Scientist: The target is a phage tail fibre assembly protein from Enterobacterales: MNKIYFSQDPVGFYIEGVSAVPSNAIEVSADIYNEFAGVAWPDGKVLGADDSGYPTWIDAPPPSHDELIAQAEAEKQRLIDETNVWINGQQWPSKLALGRLSEDEKAQFNEWLDYLDAVSAVDTSTAPDIEWPTPPEQPAS

The starting binder is an antibody Fv: VH: QVQLQESGPGLVKPSQTLSLTCSFSGFSLSEFGMGVGWIRQPSGKGLEWLAHIWWDGDTNYNPSLKSRLTISKDTSKNQVSLKITSVTAADTAVYFCARTRLPFSKLDSWGQGTLVTVSS VL: DIQMTQSTSSLSASVGDRVTITCRASQSVGQGLNWYQQKPGKAVKLLIEWAKKLGSGVPSRFSGSGSGTDYTLTISSLQQEDFATYFCQQSYSYPYTFGQGTKLEIK

Computed backbone of the complex, before any changes:
């Protein structure tokens, strides 16, 4: 059996003769390797190292600021896309163009356009401290 | 007023197919953005989403049960049906149907549920 | 699958208390978070949609908050009719998943 190494940076397992072993890696037993490799990670945990440099489950690090901004941009785009699908599914733009939009429909269309404008204006650079606009009321029935 | 009511056999033997019907009023599956879903709850346990069917016929299934589930609709009758094949005791639960609707999917009106027991 | 965790399975409180129920998602659910109330013999009721928007006919003592992975339901002054089981549910991606529930009981 080839020797197995664990490194805390880059974190992971390295098998002699299969991958280049980092200079900071320590040899670990096959039992230790099998405890972590190929198993589902516990909720909220990632593979890390204990004080002795051996593998252990550690708390997942918080996302970076860039990752938080990317998450917020994805949410912003999702809200915009779903709102446009909703508006177009009601046929409000076509009904307006043909003079078929009722007063109640016009009020709803304006509320959803205001929501769309508010979402579009969200500054995602303040992630995760973002106050997302609330969507308009839908009729109960 | 939106109302949904589940109906089903009450008792089903292992290995049989469980058939459930949701009858509803106050909305139609001909309307854009409307859907009906099925959720179940084993005794003393949490809720498990099973499937949805949408106004346009699109369906979504819980992958853990997908091979055993079939959801279908009859828009003219205001009914949605769910079939679960090869049932076991683990399928014993209260079964709910609920309306879901766009945008931002939510289960905004539920039936009262029907108990199905799988027993020899 | 996105796992929804309600860390408290049972909670005792008195009428008039302020109660907070928490829900954690295994990944961000982007405000796609709903709260439901379940009482024996009654239909499940949507309380909060979109993390913070009150459902139709829901009393203003109920409120929702949170973002990303961490969400809360708050009842500002508990009433007798509020003793029930409360579930969070993510509607961000299939399969839709629920927390295991928090049962609110009379102290």
């Amino acid at each position: 059996m080839n020797k197995i190494y664990f490194s805390q940076d880059p974190v992971g397992f390295y098998i002699e003769g299969v991958s280049a072993v980092p200079s900071n890696a320590i040899e670990v037993s096959a039992d230790i390797y099998n405890e972590f490799a190929g198993v589902a990670w516990p909720d909220g945990k990632v593979l890390g190292a204990d004080d002795s440099g051996y593998p252990t489950w550690i708390d997942a690090p918080p996302p970076s600021h860039d990752e938080l901004i990317a998450q917020a941009e994805a949410e912003k785009q999702r809200l915009i896309d779903e709102t446009n699908v909703w508006i177009n599914g009601q046929q409000w733009p076509s009904k307006l163009a043909l003079g078929r939009l009722s007063e109640d429909e016009k009020a709803q269309f304006n509320e959803w356009l205001d929501y769309l404008d508010a979402v579009s204006a969200v500054d995602t650079s303040t992630a995760p401290d973002i106050e997302w606009p609330t969507p308009p009321e839908q009729p109960a029935s | 007023q939106v109302q949904l009511q589940e109906s089903g056999p009450g008792l089903v033997k292992p290995s049989q197919t469980l058939s459930l019907t949701c009858s509803f009023s106050g909305f139609s599956l001909s309307e854009f953005g409307m859907g009906v879903g099925w959720i179940r709850q084993p005794s003393g346990k949490g809720l498990e989403w099973l499937a949805h069917i949408w106004w346009d016929g699109d369906t979504n299934y819980n992958p853990s049960l997908k091979s055993r589930l079939t959801i279908s609709k009859d828009t003219s009758k205001n009914q949605v049906s769910l079939k679960i094949t090869s049932v076991t005791a683990a399928d014993t639960a209260v079964y709910f149907c609920a309306r879901t609707r766009l945008p931002f999917s939510k289960l905004d009106s539920w039936g009262q549920g029907t108990l199905v027991t799988v027993s020899s | 699958d996105i796992q929804m965790t309600q860390s408290t399975s049972s909670l005792s409180a008195s009428v008039g208390d302020r109660v907070t129920i928490t829900c954690r998602a295994s990944q961000s659910v982007g405000q796609g978070l709903n709260w439901y109330q379940q009482k024996p013999g009654k239909a499940v009721k949507l309380l909060i949609e979109w993390a913070k928007k009150l459902g139709s006919g829901v009393p203003s003592r109920f409120s929702g908050s949170g973002s990303g992975t961490d969400y809360t339901l708050t009842i500002s002054s508990l009433q007798q009719e509020d003793f029930a089981t409360y579930f969070c549910q993510q509607s961000y991606s299939y399969p839709y998943t629920f927390g295991q529930g928090t049962k609110l009981e009379i102290k």

How does it sit on the target?

Colleague: Every structure and outcome here is computed, with none measured in an assay. Numbering runs sequentially along each chain, and binder residues carry a VH or VL label.

The Fv covers a helical surface and the target's C-terminal loop. In CDR-H3, VH Leu102, Pro103 and Phe104 rest on a largely hydrophobic patch that includes target Leu79, Trp86 and Trp112, while VH Arg99, Arg101 and Lys106 hydrogen-bond to the end of the loop. VH Phe32 lies against target Val85, Trp86 and Gly89. VL Gln31, Trp50, Lys52 and Lys53 follow the target loop from Glu131 to Glu137, and VL Tyr92 meets target Arg78.

Scientist: Does swapping VH Phe104 to Tyr weaken or strengthen the grip on the target?

Colleague: It greatly weakens the predicted grip. The phenylalanine nestles among target Leu79, Glu82, Trp112, Tyr115 and Pro135, and its backbone hydrogen-bonds to Glu82. The variant has no reliable placement, so I can only infer that this mostly nonpolar pocket has no room or partner for an added hydroxyl. The starting design remains the parent, meaning the best so far.

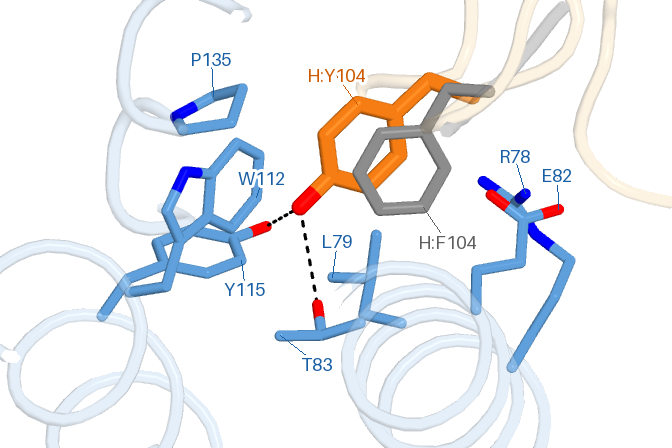
VH Phe104 to Tyr, with the old side chain gray, the new one orange, and target residues including Leu79, Glu82, Trp112 and Tyr115 blue. Here and below, any dashes link polar atoms that lie close in one sampled model; the discussion ignores those that don't recur across predictions.

Scientist: Which direction does affinity move with VH Arg101 to Leu?

Colleague: Sharply downward, in the prediction. The arginine hydrogen-bonds to the backbone of target Pro139. A leucine side chain cannot do that, which may be why the variant finds no convincing position on the target.

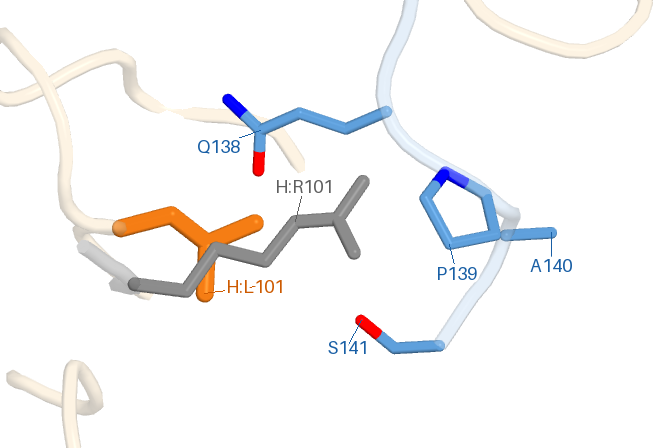
VH Arg101 to Leu, beside target Gln138, Pro139, Ala140 and Ser141.

Scientist: True or false: VH Lys106 to Asp would outperform the parent in binding.

Colleague: False, it is expected to underperform badly. The lysine hydrogen-bonds to target Gln138, whereas the arrangement with aspartate is uncertain. Shortening the side chain and reversing its charge could both hurt near a target loop that carries Glu137.

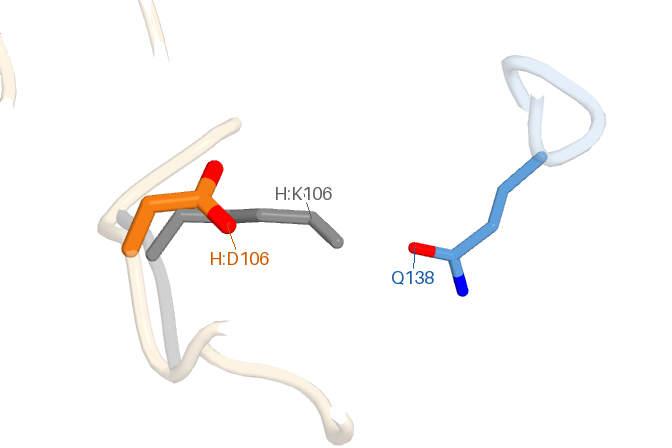
VH Lys106 to Asp near target Gln138, with the variant laid onto the parent's pose.

Scientist: Does VH Lys106 to Glu improve recognition of the target?

Colleague: No, predicted recognition is far worse, again without a dependable pose. Glutamate reaches farther than aspartate, yet that brings no rescue. Together, these rounds suggest that the position needs lysine's amine, or at least tolerates acid poorly.

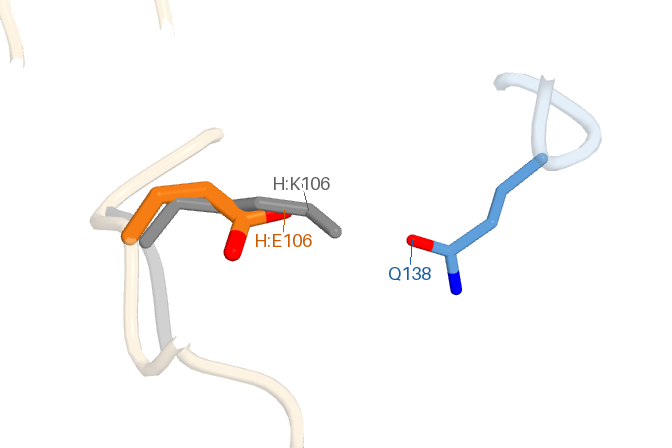
VH Lys106 to Glu, overlaid on the parent's pose beside target Gln138.

Scientist: Does VL Glu49 to Tyr make the association less stable?

Colleague: Yes, the modelled association becomes much less stable. This framework glutamate has no consistent contact with the target, and the variant cannot be placed with confidence, so the contacts don't explain the loss.

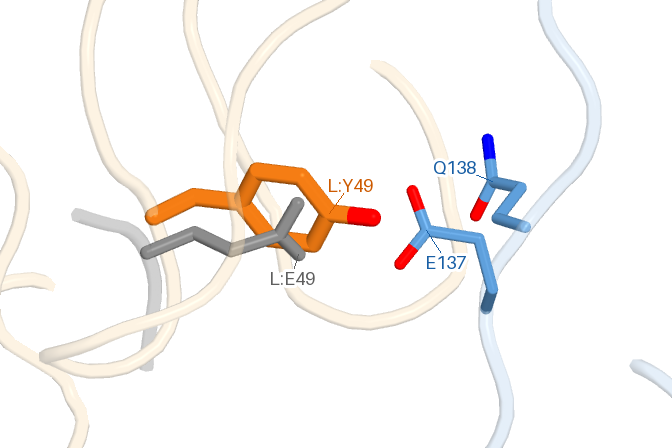
VL Glu49 to Tyr, with target Glu137 and Gln138.

Scientist: Does VH Leu102 to Trp weaken or strengthen the grip?

Colleague: It weakens the computed grip. The leucine leans on target Trp86 while its backbone hydrogen-bonds to target Gln138. With tryptophan, the binding geometry is unresolved. Its double ring may be too bulky for the space.

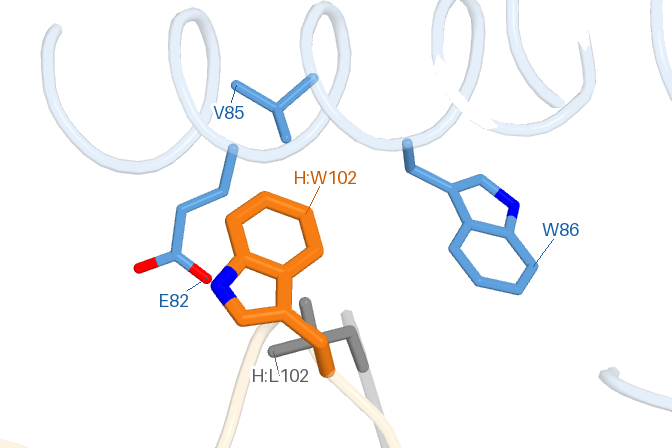
VH Leu102 to Trp, laid onto the parent's pose by target Glu82, Val85 and Trp86.

Scientist: Which way does affinity go with VH Arg101 to Gln?

Colleague: Predicted affinity falls steeply, and no trustworthy pose emerges. Glutamine can donate hydrogen bonds, but it apparently cannot stand in for arginine at the backbone of target Pro139. Since leucine also loses, I infer that reach, positive charge or both matter here.

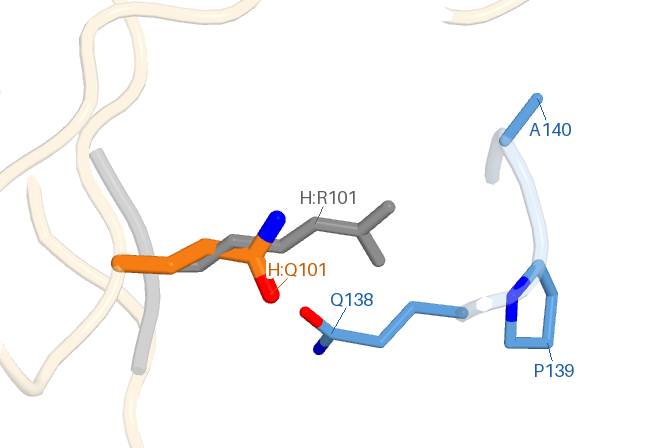
VH Arg101 to Gln, superimposed on the parent's pose with target Gln138, Pro139 and Ala140.

Scientist: True or false: VH Leu102 to Phe would bind better than the parent.

Colleague: True, it is predicted to outperform it. The backbone bond to target Gln138 stays, and the packing shifts from target Trp86 to Glu82 and Val85. A single flat ring plausibly covers this helix better than leucine, without tryptophan's bulk.

Contacts also shift farther away. VL Gln27 bonds to target Gln71 and VL Ser28 engages target Pro128, while VL Gln31 leaves target Trp132 and VL Lys52 loses its salt bridge to target Glu131. This variant becomes the parent.

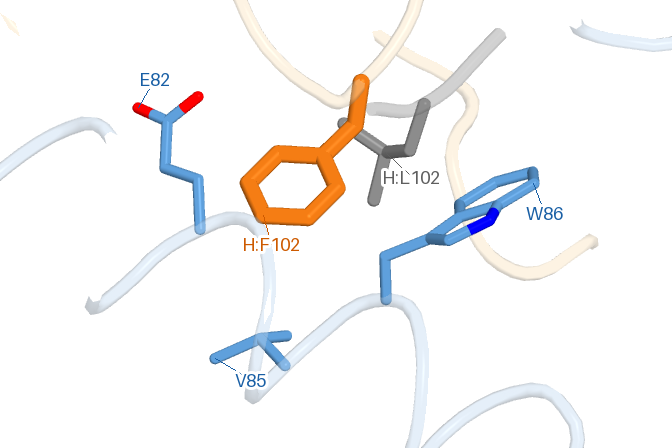
VH Leu102 to Phe, against target Glu82, Val85 and Trp86.

Scientist: Does VL Gly30 to Tyr confer better recognition?

Colleague: Yes, modelled recognition improves. The glycine in CDR-L1 only grazes target Trp132. Tyrosine lies against target Gln71, Ala72, Glu75 and Trp132 and hydrogen-bonds to Gln71, so it seems to fill vacant space between helix and loop.

VL Gln31 returns to target Trp132, now also bonding to its backbone, and VL Lys52 regains its salt bridge. The recent VL Gln27 and Ser28 contacts disappear. The swap is carried forward alongside VH Phe102.

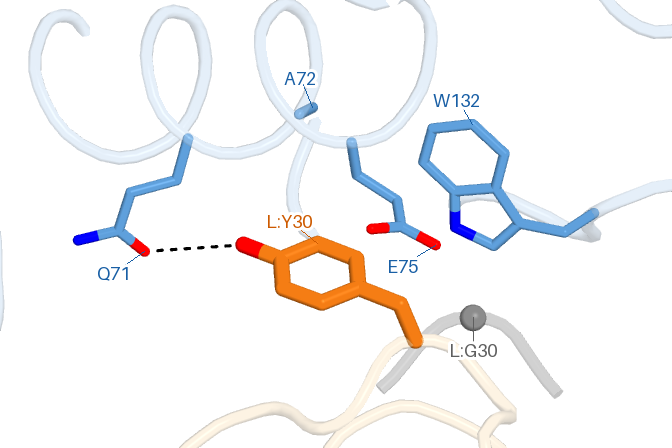
VL Gly30 to Tyr, among target Gln71, Ala72, Glu75 and Trp132.

Scientist: Does VH Glu31 to His destabilize the association?

Colleague: No, predicted stability is about the same. The glutamate merely brushes target Ser141, and histidine makes no lasting contact, although VH Met34 now touches that serine. The position looks peripheral, and the parent keeps its glutamate.

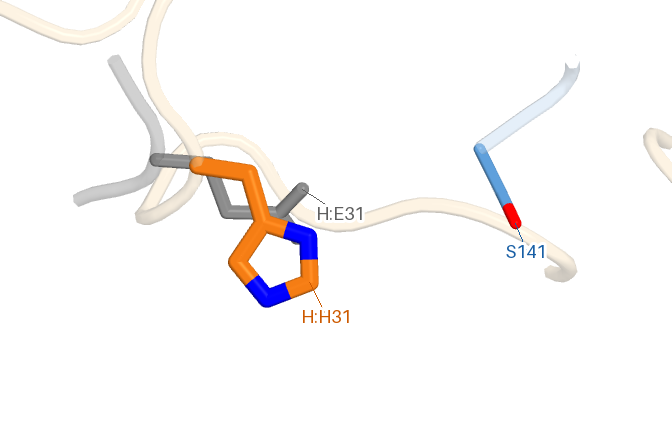
VH Glu31 to His, near target Ser141.

Scientist: Does VH Phe102 to Ile loosen or tighten the grip?

Colleague: It loosens the predicted grip severely. In the current parent, the ring covers target Glu82, Val85 and Trp86, with the backbone bonded to target Gln138. The isoleucine variant has no well-defined placement. Hydrophobicity alone seems insufficient, and a side chain that branches next to the backbone may fit poorly.

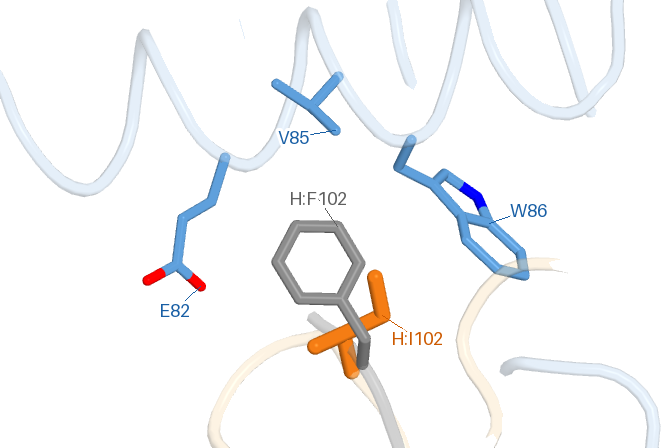
VH Phe102 to Ile, overlaid on the parent's pose with target Glu82, Val85 and Trp86.

Scientist: Where does affinity move with VH Phe102 to Pro?

Colleague: Far downward, as computed, with the pose left in doubt. Proline removes the aromatic surface that meets the helix. It also constrains the backbone and lacks an amide hydrogen, which could disturb CDR-H3 and its bond to target Gln138.

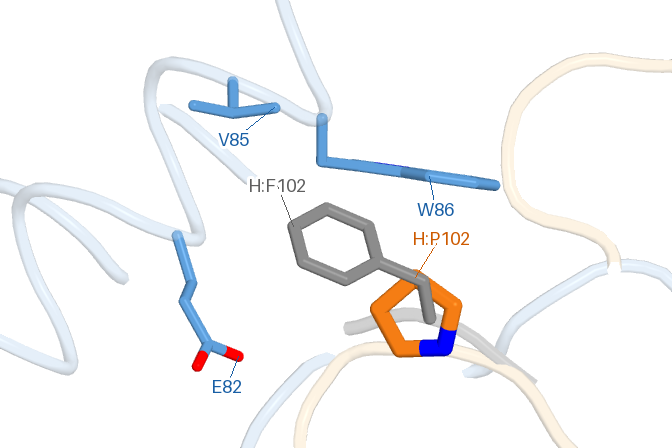
VH Phe102 to Pro, laid onto the parent's pose beside target Glu82, Val85 and Trp86.

Scientist: True or false: VL Tyr92 to Phe would outperform the parent.

Colleague: False, it is expected to bind less well. In this parent, the CDR-L3 tyrosine rests against target Glu75, and phenylalanine does too. The hydroxyl may suit these charged surroundings, but the contacts don't account for the difference.

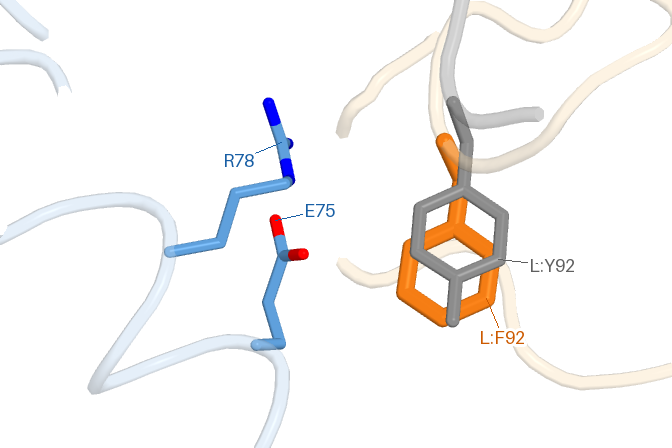
VL Tyr92 to Phe, with target Glu75 and Arg78.

Scientist: Does VL Gln31 to Tyr improve recognition?

Colleague: No, predicted recognition worsens. Both side chains lie against target Trp132, but only glutamine hydrogen-bonds to its backbone. Aromatic packing apparently fails to repay the lost bond, so glutamine stays.

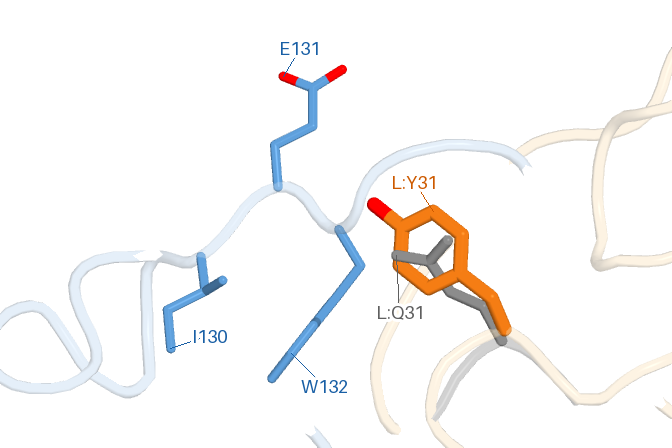
VL Gln31 to Tyr near target Ile130, Glu131 and Trp132, with the parent laid onto the variant's pose.

Scientist: Does VL Gly32 to Arg make the association less stable?

Colleague: No, the modelled association becomes far more stable. Glycine has no persistent contact, whereas arginine forms salt bridges with target Glu75 and Glu82. It also lies against target Arg78, bringing like charges close, but the two acids probably outweigh that repulsion.

The backbone of VL Tyr92 gains a hydrogen bond to target Arg78. Meanwhile, VH Pro103 loses contact with target Trp86 and Trp112, and VH Phe104 loses its backbone bond to target Glu82. The swap is kept.

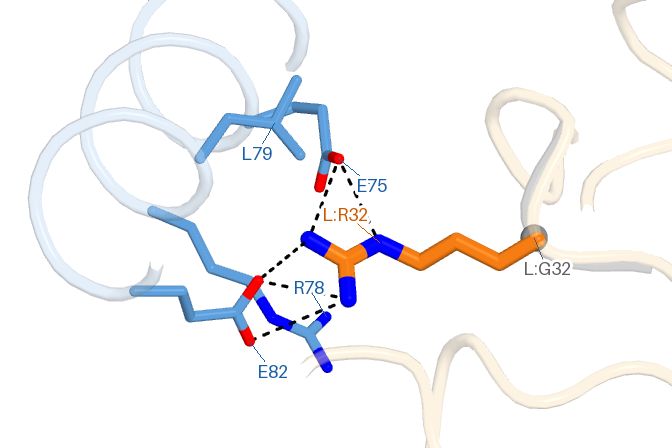
VL Gly32 to Arg, beside target Glu75, Arg78, Leu79 and Glu82.

Scientist: Which design ranks highest overall?

Colleague: The one combining VH Leu102 to Phe, VL Gly30 to Tyr and VL Gly32 to Arg. Its interface is confidently modelled, and its predicted binding is far better than the starting design's.

Its sequence is: VH: QVQLQESGPGLVKPSQTLSLTCSFSGFSLSEFGMGVGWIRQPSGKGLEWLAHIWWDGDTNYNPSLKSRLTISKDTSKNQVSLKITSVTAADTAVYFCARTRFPFSKLDSWGQGTLVTVSS VL: DIQMTQSTSSLSASVGDRVTITCRASQSVYQRLNWYQQKPGKAVKLLIEWAKKLGSGVPSRFSGSGSGTDYTLTISSLQQEDFATYFCQQSYSYPYTFGQGTKLEIK

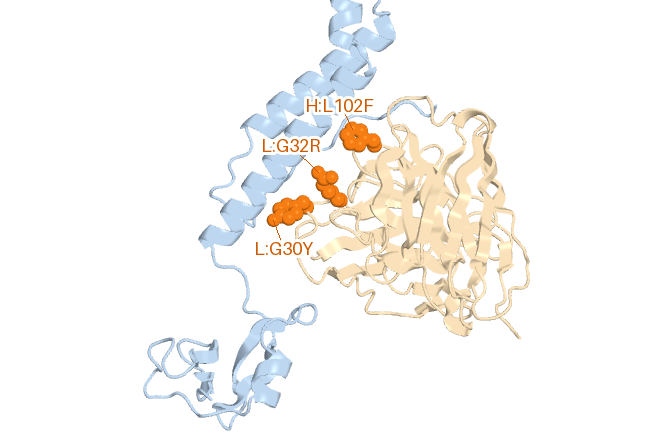
The whole final complex, with the target pale blue, the binder pale orange, and the side chains that differ from the start as orange spheres.

Scientist: What does this target want from a binder?

Colleague: On the hydrophobic patch, the predictions favor phenylalanine at both VH 102 and VH 104. At the charged helical face, they favor VL Arg32 to pair with target Glu75 and Glu82, VL Tyr30 to span target Glu75 and Trp132, and tyrosine over phenylalanine at VL 92.

Along the target's C-terminal loop, they favor side chains that hydrogen-bond to its backbone, notably VH Arg101 and VL Gln31. VH Phe32 and Arg99 and VL Trp50, Lys52 and Lys53 also support the modelled interface, though no round tests them.

The predictions argue against a hydroxyl on VH Phe104, against tryptophan, isoleucine or proline at VH 102, and against shorter, neutral replacements for VH Arg101. They also disfavor tyrosine at VL 31 or VL 49 and acids at VH 106, even though VL Glu49 and VH Lys106 have no steady target contact in the final complex.